# Side-chain recognition between a minibinder and thiamine phosphate synthase

The target was thiamine phosphate synthase from Phascolarctobacterium succinatutens, possibly a single domain of it: MSELPLIAVTDSATCPRPLAEQIELLAKLTELRPQAIILRAKSLNKAAYRKLALQAQQSCKAAVIPLILHSDWQLASELGIKKLHLPLALLRQLPTCERAHFTWLSTSVHSVEEAIEAQALGATVLIAGH

The starting design was a minibinder of 64 residues: MSIKEKLEEVPEEAEKEAEPIARYLRSDEDLYGSKPVYDPDKGSIHVYDPEGKLLFFLSVAIKQ

Folding the sequences together gives this model.
Amino acid sequence: MSELPLIAVTDSATCPRPLAEQIELLAKLTELRPQAIILRAKSLNKAAYRKLALQAQQSCKAAVIPLILHSDWQLASELGIKKLHLPLALLRQLPTCERAHFTWLSTSVHSVEEAIEAQALGATVLIAGH
Amino acid sequence: MSIKEKLEEVPEEAEKEAEPIARYLRSDEDLYGSKPVYDPDKGSIHVYDPEGKLLFFLSVAIKQ
């Protein structure tokens, strides 16, 4: 059994599997079960990402695994999703009033300096590099 | 442990998990033939299908 706190990150732009199947498989990894799934789909425009997020919300609920949205804090608030991952550049732009909506606010960090900045900006979880 | 120490340990800890992950992936018919590739610079494990397309990656979370 892995002792590492692992988070799975999708890449829906390149994954050949339907999202629901990918989420179900990730949720069934008993020895390596990720603590949550970050829905990453960088190639999608906002409307397409919204559609994917609605599908992911249903699939994650059914599979009993937490869903973390990527980047779109307005969509996360609209859908009642309180877990958000932001690249550091977007975390720097997150208004303080929007930050209060999230119980999980993560960002990827590649150095101690970035980790310190992320903490000061209100990140509650640091993701080691990506 | 300080945040610096936690970050410095991630690559070694993640590398140790690459083979257990590979064994698990080989045992799953839907994931069979997938290849985990550990990226030491990022401390994450990238999982590719047999054709080389990225399926997902696993990253280490450090909670405050």
């Amino acid at each position: 059994m892995s002792e590492l706190p692992l988070i799975a990150v999708t890449d829906s732009a390149t994954c050949p599997r339907p999202l629901a199947e990918q989420i179900e498989l990730l949720a069934k990894l008993t020895e390596l079960r990720p603590q949550a799934i970050i829905l990453r789909a960088k190639s999608l425009n906002k409307a397409a990402y919204r559609k994917l997020a609605l599908q992911a919300q249903q699939s994650c609920k059914a599979a009993v695994i937490p869903l973390i949205l990527h980047s779109d804090w307005q969509l996360a608030s609209e859908l009642g999703i309180k877990k958000l991952h932001l690249p550091l550049a977007l975390l720097r732009q997150l208004p303080t009033c929007e930050r209060a909506h999230f119980t999980w606010l993560s960002t990827s960090v590649h150095s101690v300096e970035e980790a310190i900045e992320a903490q000061a900006l209100g990140a509650t979880v640091l993701i080691a590099g990506h | 442990m300080s945040i610096k120490e936690k970050l410095e340990e991630v690559p070694e800890e993640a590398e140790k998990e690459a083979e257990p992950i590979a064994r698990y992936l080989r045992s799953d018919e839907d994931l069979y033939g997938s290849k985990p590739v550990y990226d030491p610079d990022k401390g994450s494990i990238h999982v590719y299908d047999p054709e080389g397309k990225l399926l997902f990656f696993l990253s280490v979370a450090i909670k405050q």

The site centred on two target strands. The binder's third strand formed backbone hydrogen bonds with target Pro5, Ile7 and Val9 on one side and Thr124, Leu126 and Ala128 on the other. Its first helix reached from target Val112 to Leu29 and Leu32. All structures and binding verdicts here were computed, not measured.

## 1. F57E

Binder Phe57, in the third strand, paired its backbone with target Val9 and lay against Val9 and His130. Predicted affinity after F57E stood far below that of the starting design. The candidate could not be placed reliably, perhaps because a carboxylate was a poor substitute for aromatic packing.

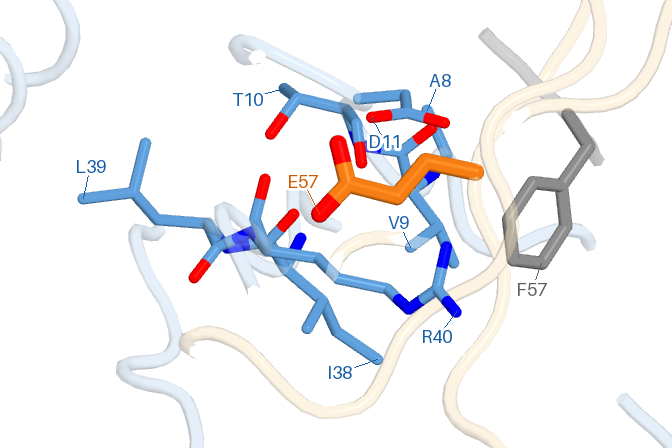
F57E laid onto the earlier pose, with the old side chain gray, the new one orange, and target residues including Val9 and Arg40 blue. Each close-up shows one of several predicted models, with close polar atoms joined by dashes; the text goes by what most predictions agree on, which may be fewer bonds.

## 2. E13V

Binder Glu13, in the first helix, touched target Leu4. The E13V variant showed essentially unchanged predicted binding and was not kept. Valine still met Leu4, and binder Arg23 gained a salt bridge to target Glu31, without evident benefit.

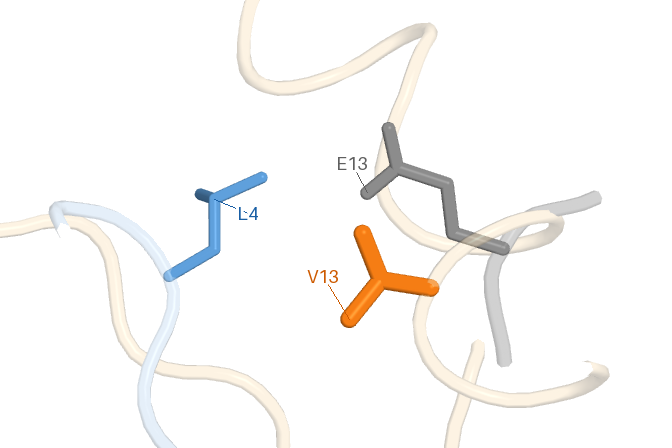
E13V beside target Leu4.

## 3. F57P

Proline replaced binder Phe57, the neighbour of target Val9 and His130. The model indicated that F57P greatly weakened the interface. No dependable pose emerged. Proline lacks the amide hydrogen used in strand pairing, but losing the aromatic ring, as with glutamate, may have been enough.

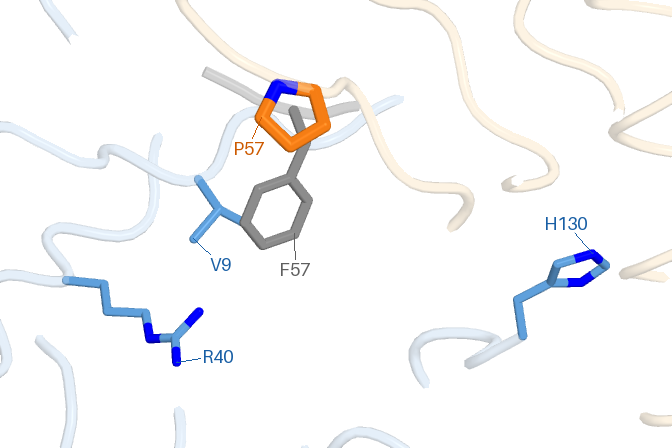
F57P with target Val9, Arg40 and His130.

## 4. S59A

Binder Ser59, in the third strand, paired its backbone with target Ile7. The S59A variant was expected to bind more tightly than the starting design and became the running best. Alanine kept the pairing, while binder Tyr24 gained contacts with target Met1 and Thr30. A methyl group probably suited these largely nonpolar surroundings better than a hydroxyl, which is costly to bury without a partner.

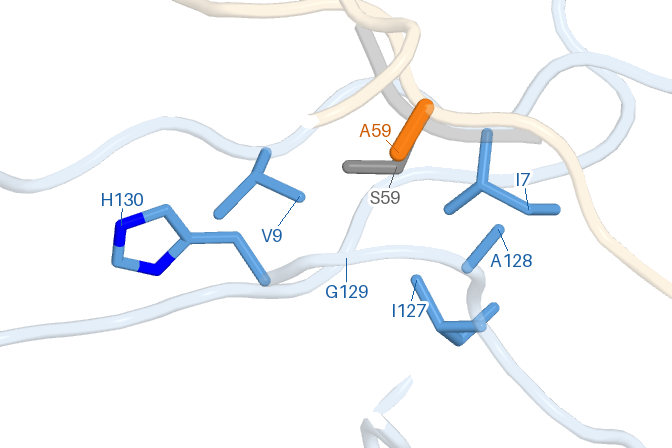
S59A among target Ile7, Val9, Ile127 and Ala128.

## 5. P20R

Binder Pro20, in the first helix, only grazed target Met1. With P20R added, engagement was predicted to be impaired relative to S59A alone. Arginine formed a salt bridge with target Glu31, but nearby helix residues lost packing against target Met1, Ser2 and Leu29. The ion pair may not have repaid those losses.

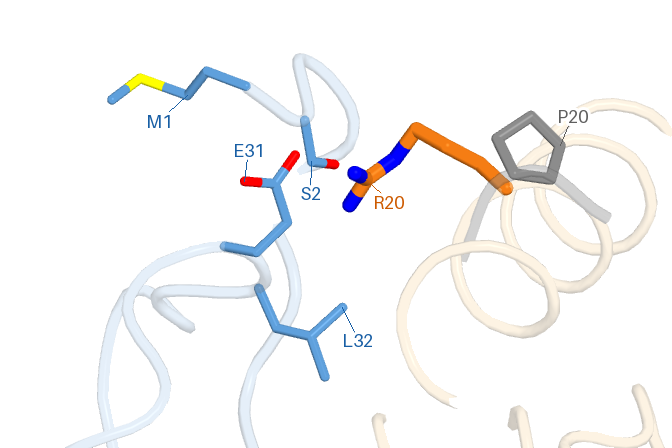
P20R near target Met1 and Glu31.

## 6. E17Y

Binder Glu17, in the first helix, rested against target Ser2 and Leu4. Checked in silico, E17Y looked like a downgrade. Tyrosine met target Leu6 and Leu32 instead, and binder Tyr24 lost its hydrogen bond to target Thr30. Accommodating the ring may have shifted the helix.

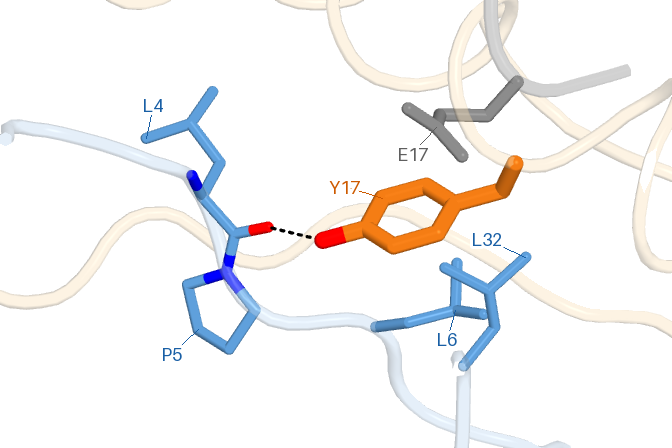
E17Y with target Leu4, Leu6 and Leu32, the old binder laid onto the new pose.

## 7. L58F

Binder Leu58, in the third strand, nestled against target Leu6 and Ala8. Computed affinity after L58F fell below that of the running best. Phenylalanine kept Ala8 and reached target Leu26, Leu29 and Pro34, but the preceding binder loop lost contacts with target Cys15 and Pro16. The ring was probably too bulky to fit without disturbance.

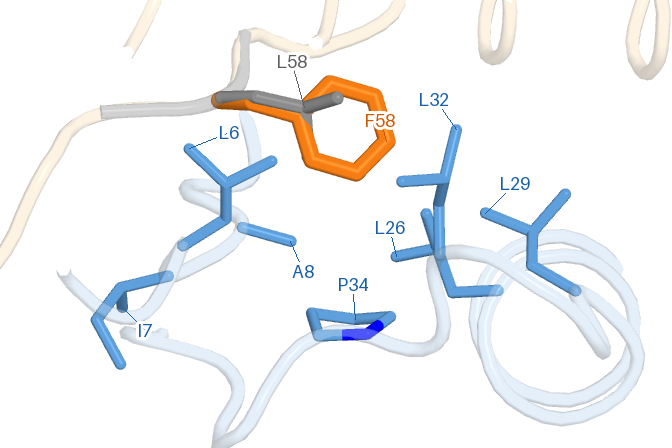
L58F among target Ala8, Leu26, Leu29 and Pro34.

## 8. E13M

In the running best, binder Glu13 scarcely reached target Leu4. The E13M variant showed reduced binding in the model. Methionine settled against Leu4, while the helix lost contacts with target Ser2, Leu29 and Leu32. As with valine, a nonpolar contact here seemed to offer little.

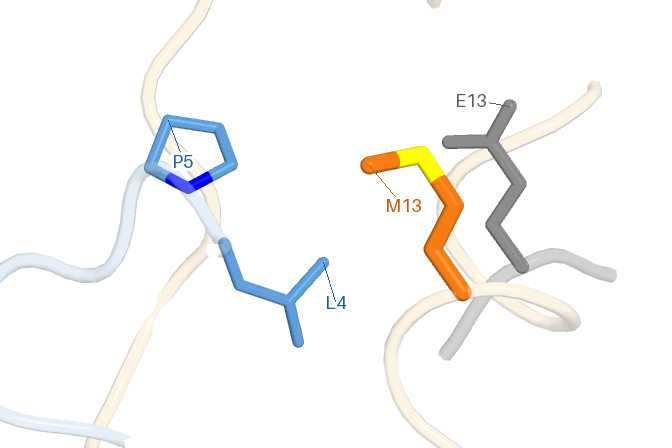
E13M beside target Leu4 and Pro5.

## 9. L54W

Binder Leu54, in the loop before the third strand, hydrogen-bonded through its backbone to target Thr14 and Cys15. Modelling suggested that L54W weakened the interface. Tryptophan lay against target Thr10, Asp11 and Thr14, but those bonds disappeared. The added surface apparently could not replace backbone anchoring.

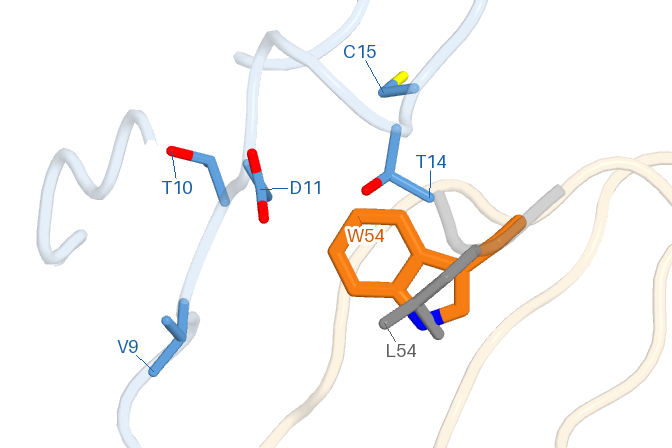
L54W with target Thr10, Asp11, Thr14 and Cys15.

## 10. Y24D

Binder Tyr24, in the first helix, touched target Met1, Leu29, Glu31 and Leu32 and hydrogen-bonded to the Thr30 backbone. The Y24D variant was expected to bind less tightly than the running best. Aspartate made hydrogen bonds with Thr30 and Glu31 but gave up Met1 and Leu32. Reduced packing and repulsion from Glu31 were the likely costs.

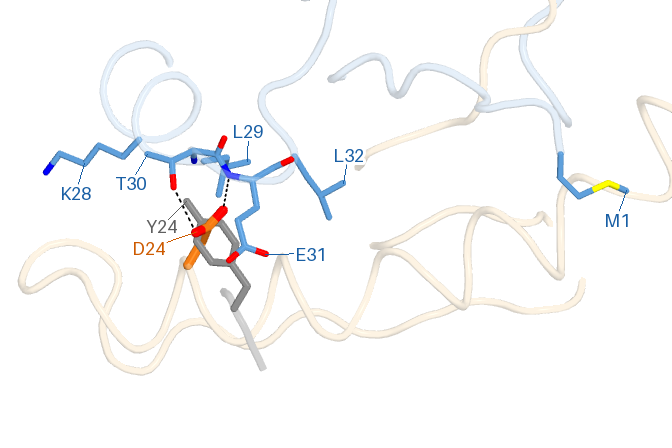
Y24D near target Leu29, Thr30, Glu31 and Leu32.

## 11. Y24R

Arginine replaced binder Tyr24, which covered target Met1 and the stretch from Leu29 to Leu32. With Y24R, the binder's engagement was predicted to suffer. Arginine retained only the packing against target Glu31. Since neither charge helped, the broad aromatic surface was probably what mattered.

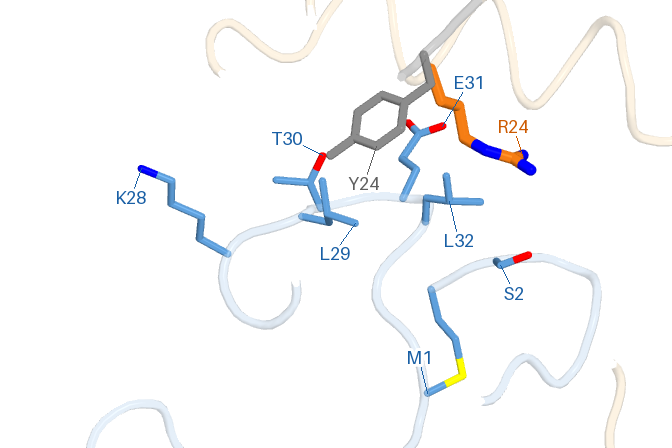
Y24R near target Met1, Leu29, Glu31 and Leu32.

## 12. F56M

Binder Phe56, in the third strand, contacted target Thr10 and Leu26. On computation, F56M appeared to be a large downgrade. Methionine kept only Leu26, and binder Leu54 lost its backbone bond to target Cys15. A flexible chain, though hydrophobic, may have braced this region less well than a rigid ring.

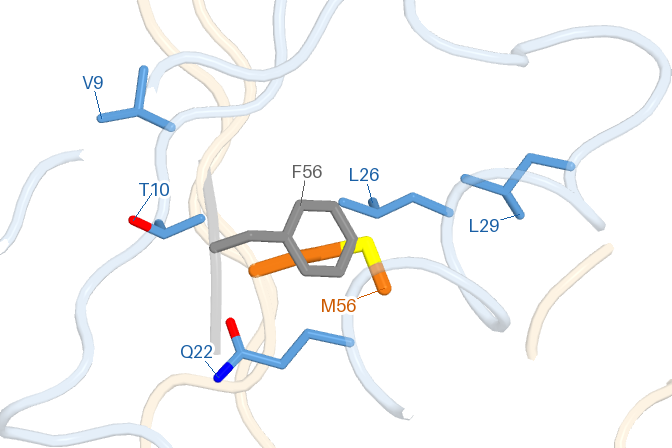
F56M with target Thr10, Gln22 and Leu26.

## 13. I21L

Binder Ile21, in the first helix, touched target Ser2 and Leu32. Predicted affinity after I21L stood below that of the running best. Leucine held Leu32 but lost Ser2, and binder loop contacts with target Cys15 and Pro16 also went. The two residues are isomers, so the position of the branch presumably mattered.

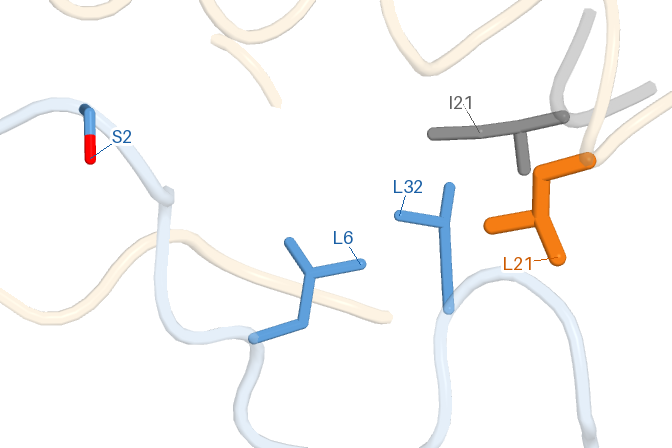
I21L beside target Ser2, Leu6 and Leu32.

## 14. F57S

Serine replaced binder Phe57, which leaned on target Val9 and His130. The F57S variant showed sharply reduced predicted binding. Its placement was too uncertain to read contacts from. Serine is uncharged and can pair in a strand, which pointed to the missing ring as the common cause at this position.

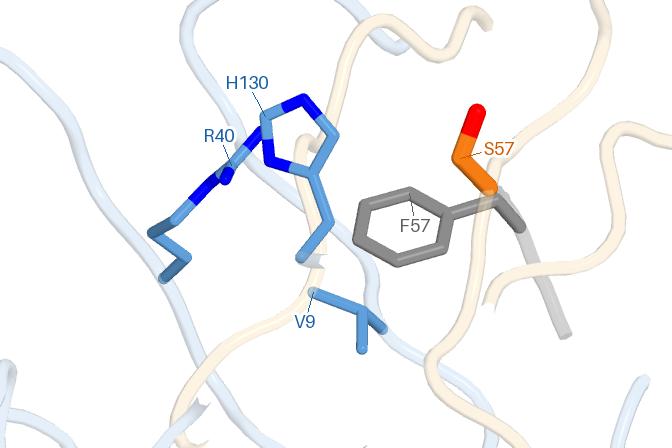
F57S laid onto the earlier pose, with target Val9, Arg40 and His130.

## 15. L58A

Alanine replaced binder Leu58, which sat against target Leu6 and Ala8. According to the model, L58A severely weakened the interface. Alanine only brushed target Leu6, Ile7 and Ala8, probably leaving a cavity. Underfilling this space seemed costlier than crowding it with phenylalanine.

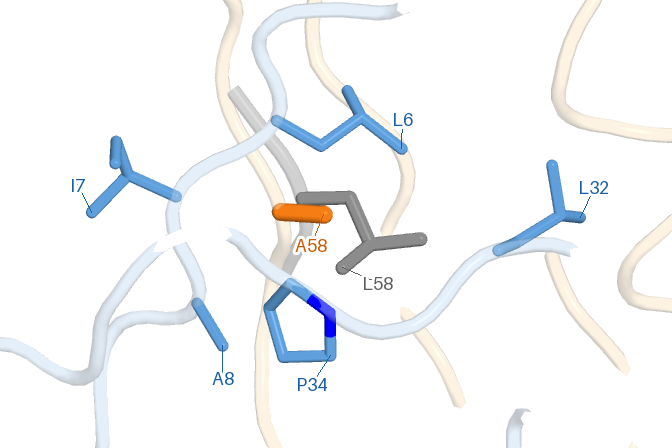
L58A among target Leu6, Ile7 and Ala8.

## 16. F57E

Glutamate again replaced binder Phe57 beside target Val9 and His130, now with S59A present. This candidate was expected to bind far less tightly than the running best. Again no trustworthy pose resulted, suggesting that Ala59 could not compensate for the ring.

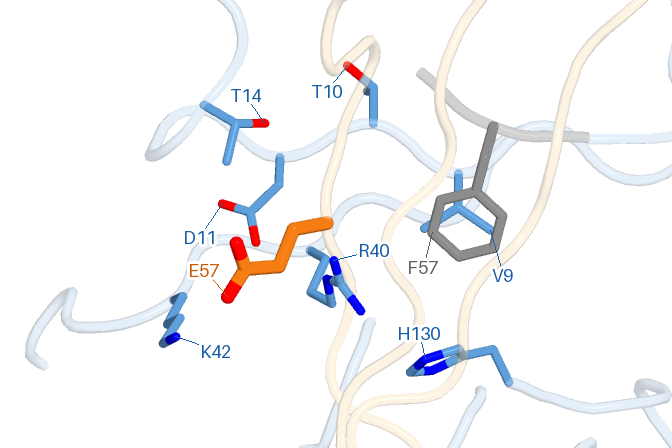
F57E laid onto the earlier pose, with target Val9, Asp11, Arg40 and His130.

## 17. K42L

Binder Lys42, in a loop, lay against target His130. If the binder took on K42L, its engagement was predicted to be impaired. Leucine touched target Gly129 instead, and the binder backbone lost hydrogen bonds to target Thr10 and Cys15. The local contacts did not explain those losses.

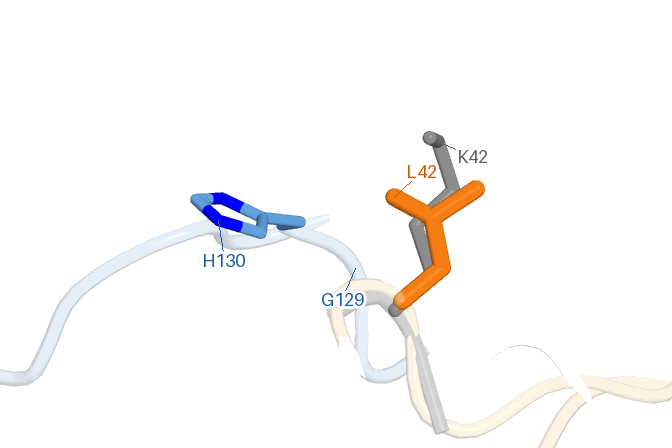
K42L beside target Gly129 and His130.

## 18. E17H

Histidine replaced binder Glu17, the neighbour of target Ser2 and Leu4. In silico, E17H looked like a step down. Like tyrosine, histidine moved to target Leu6 and Leu32, while binder Tyr24 lost contacts with target Met1, Thr30 and Glu31. The repetition supported the inference that a ring here unsettled the helix.

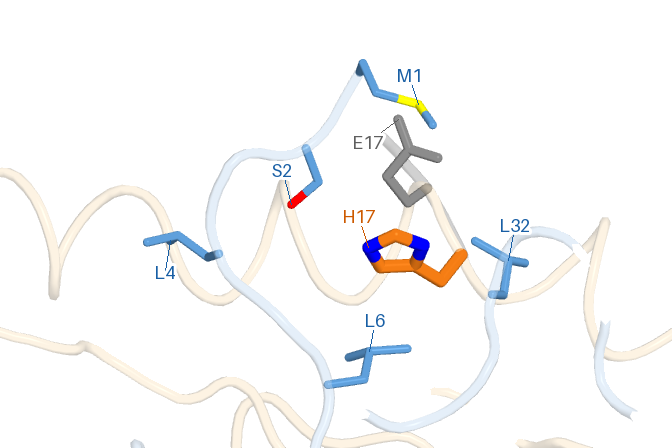
E17H with target Ser2, Leu4, Leu6 and Leu32.

## 19. I3L

Binder Ile3, at the start of the first helix, touched Leu126 on a target strand. Predicted affinity after I3L stood above that of the running best, and the replacement was kept. Leucine instead met Ala115, Ile116 and Gln119 on a target helix. Branching farther from the backbone probably fitted that surface better, and leucine's greater helix propensity may have helped.

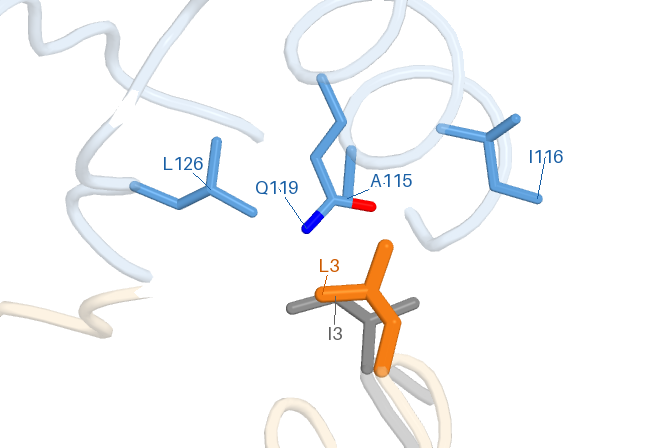
I3L among target Ala115, Ile116, Gln119 and Leu126.

## The resulting design and what the target favors

The best design overall carried I3L+S59A and was predicted to bind far better than the start, with a confidently modelled interface: MSLKEKLEEVPEEAEKEAEPIARYLRSDEDLYGSKPVYDPDKGSIHVYDPEGKLLFFLAVAIKQ

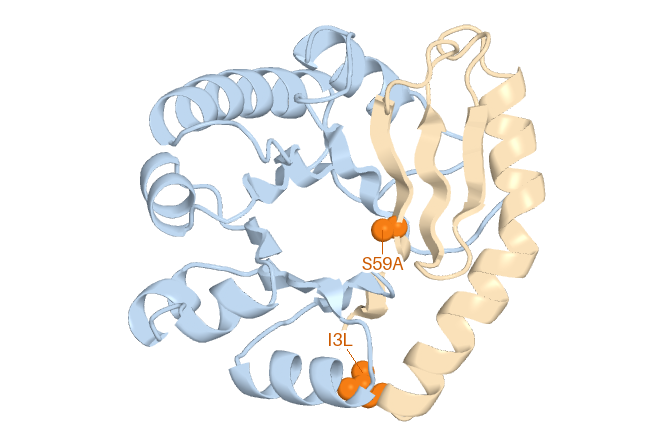
The final complex, with the target pale blue, the binder pale orange, and binder Leu3 and Ala59 side chains as orange spheres.

The predictions favor a binder strand paired with the target along both edges and carrying well-fitted nonpolar side chains. Binder positions 56 to 58 were the most sensitive: the models preferred phenylalanine at 56 against target Leu26, phenylalanine at 57 against target Val9 and His130, and a medium-sized leucine at 58 over target Ala8. Alanine was preferred to serine at 59.

Along the binder helix, the predictions favor leucine at 3, glutamate over a ring at 17, isoleucine at 21 and tyrosine over a charged residue at 24. They argue against removing the strand's aromatic rings, resizing Leu58, or disturbing the backbone bonds of binder Leu54 to target Thr14 and Cys15. An added salt bridge or a larger hydrophobic side chain brought no predicted gain where existing contacts were lost in exchange.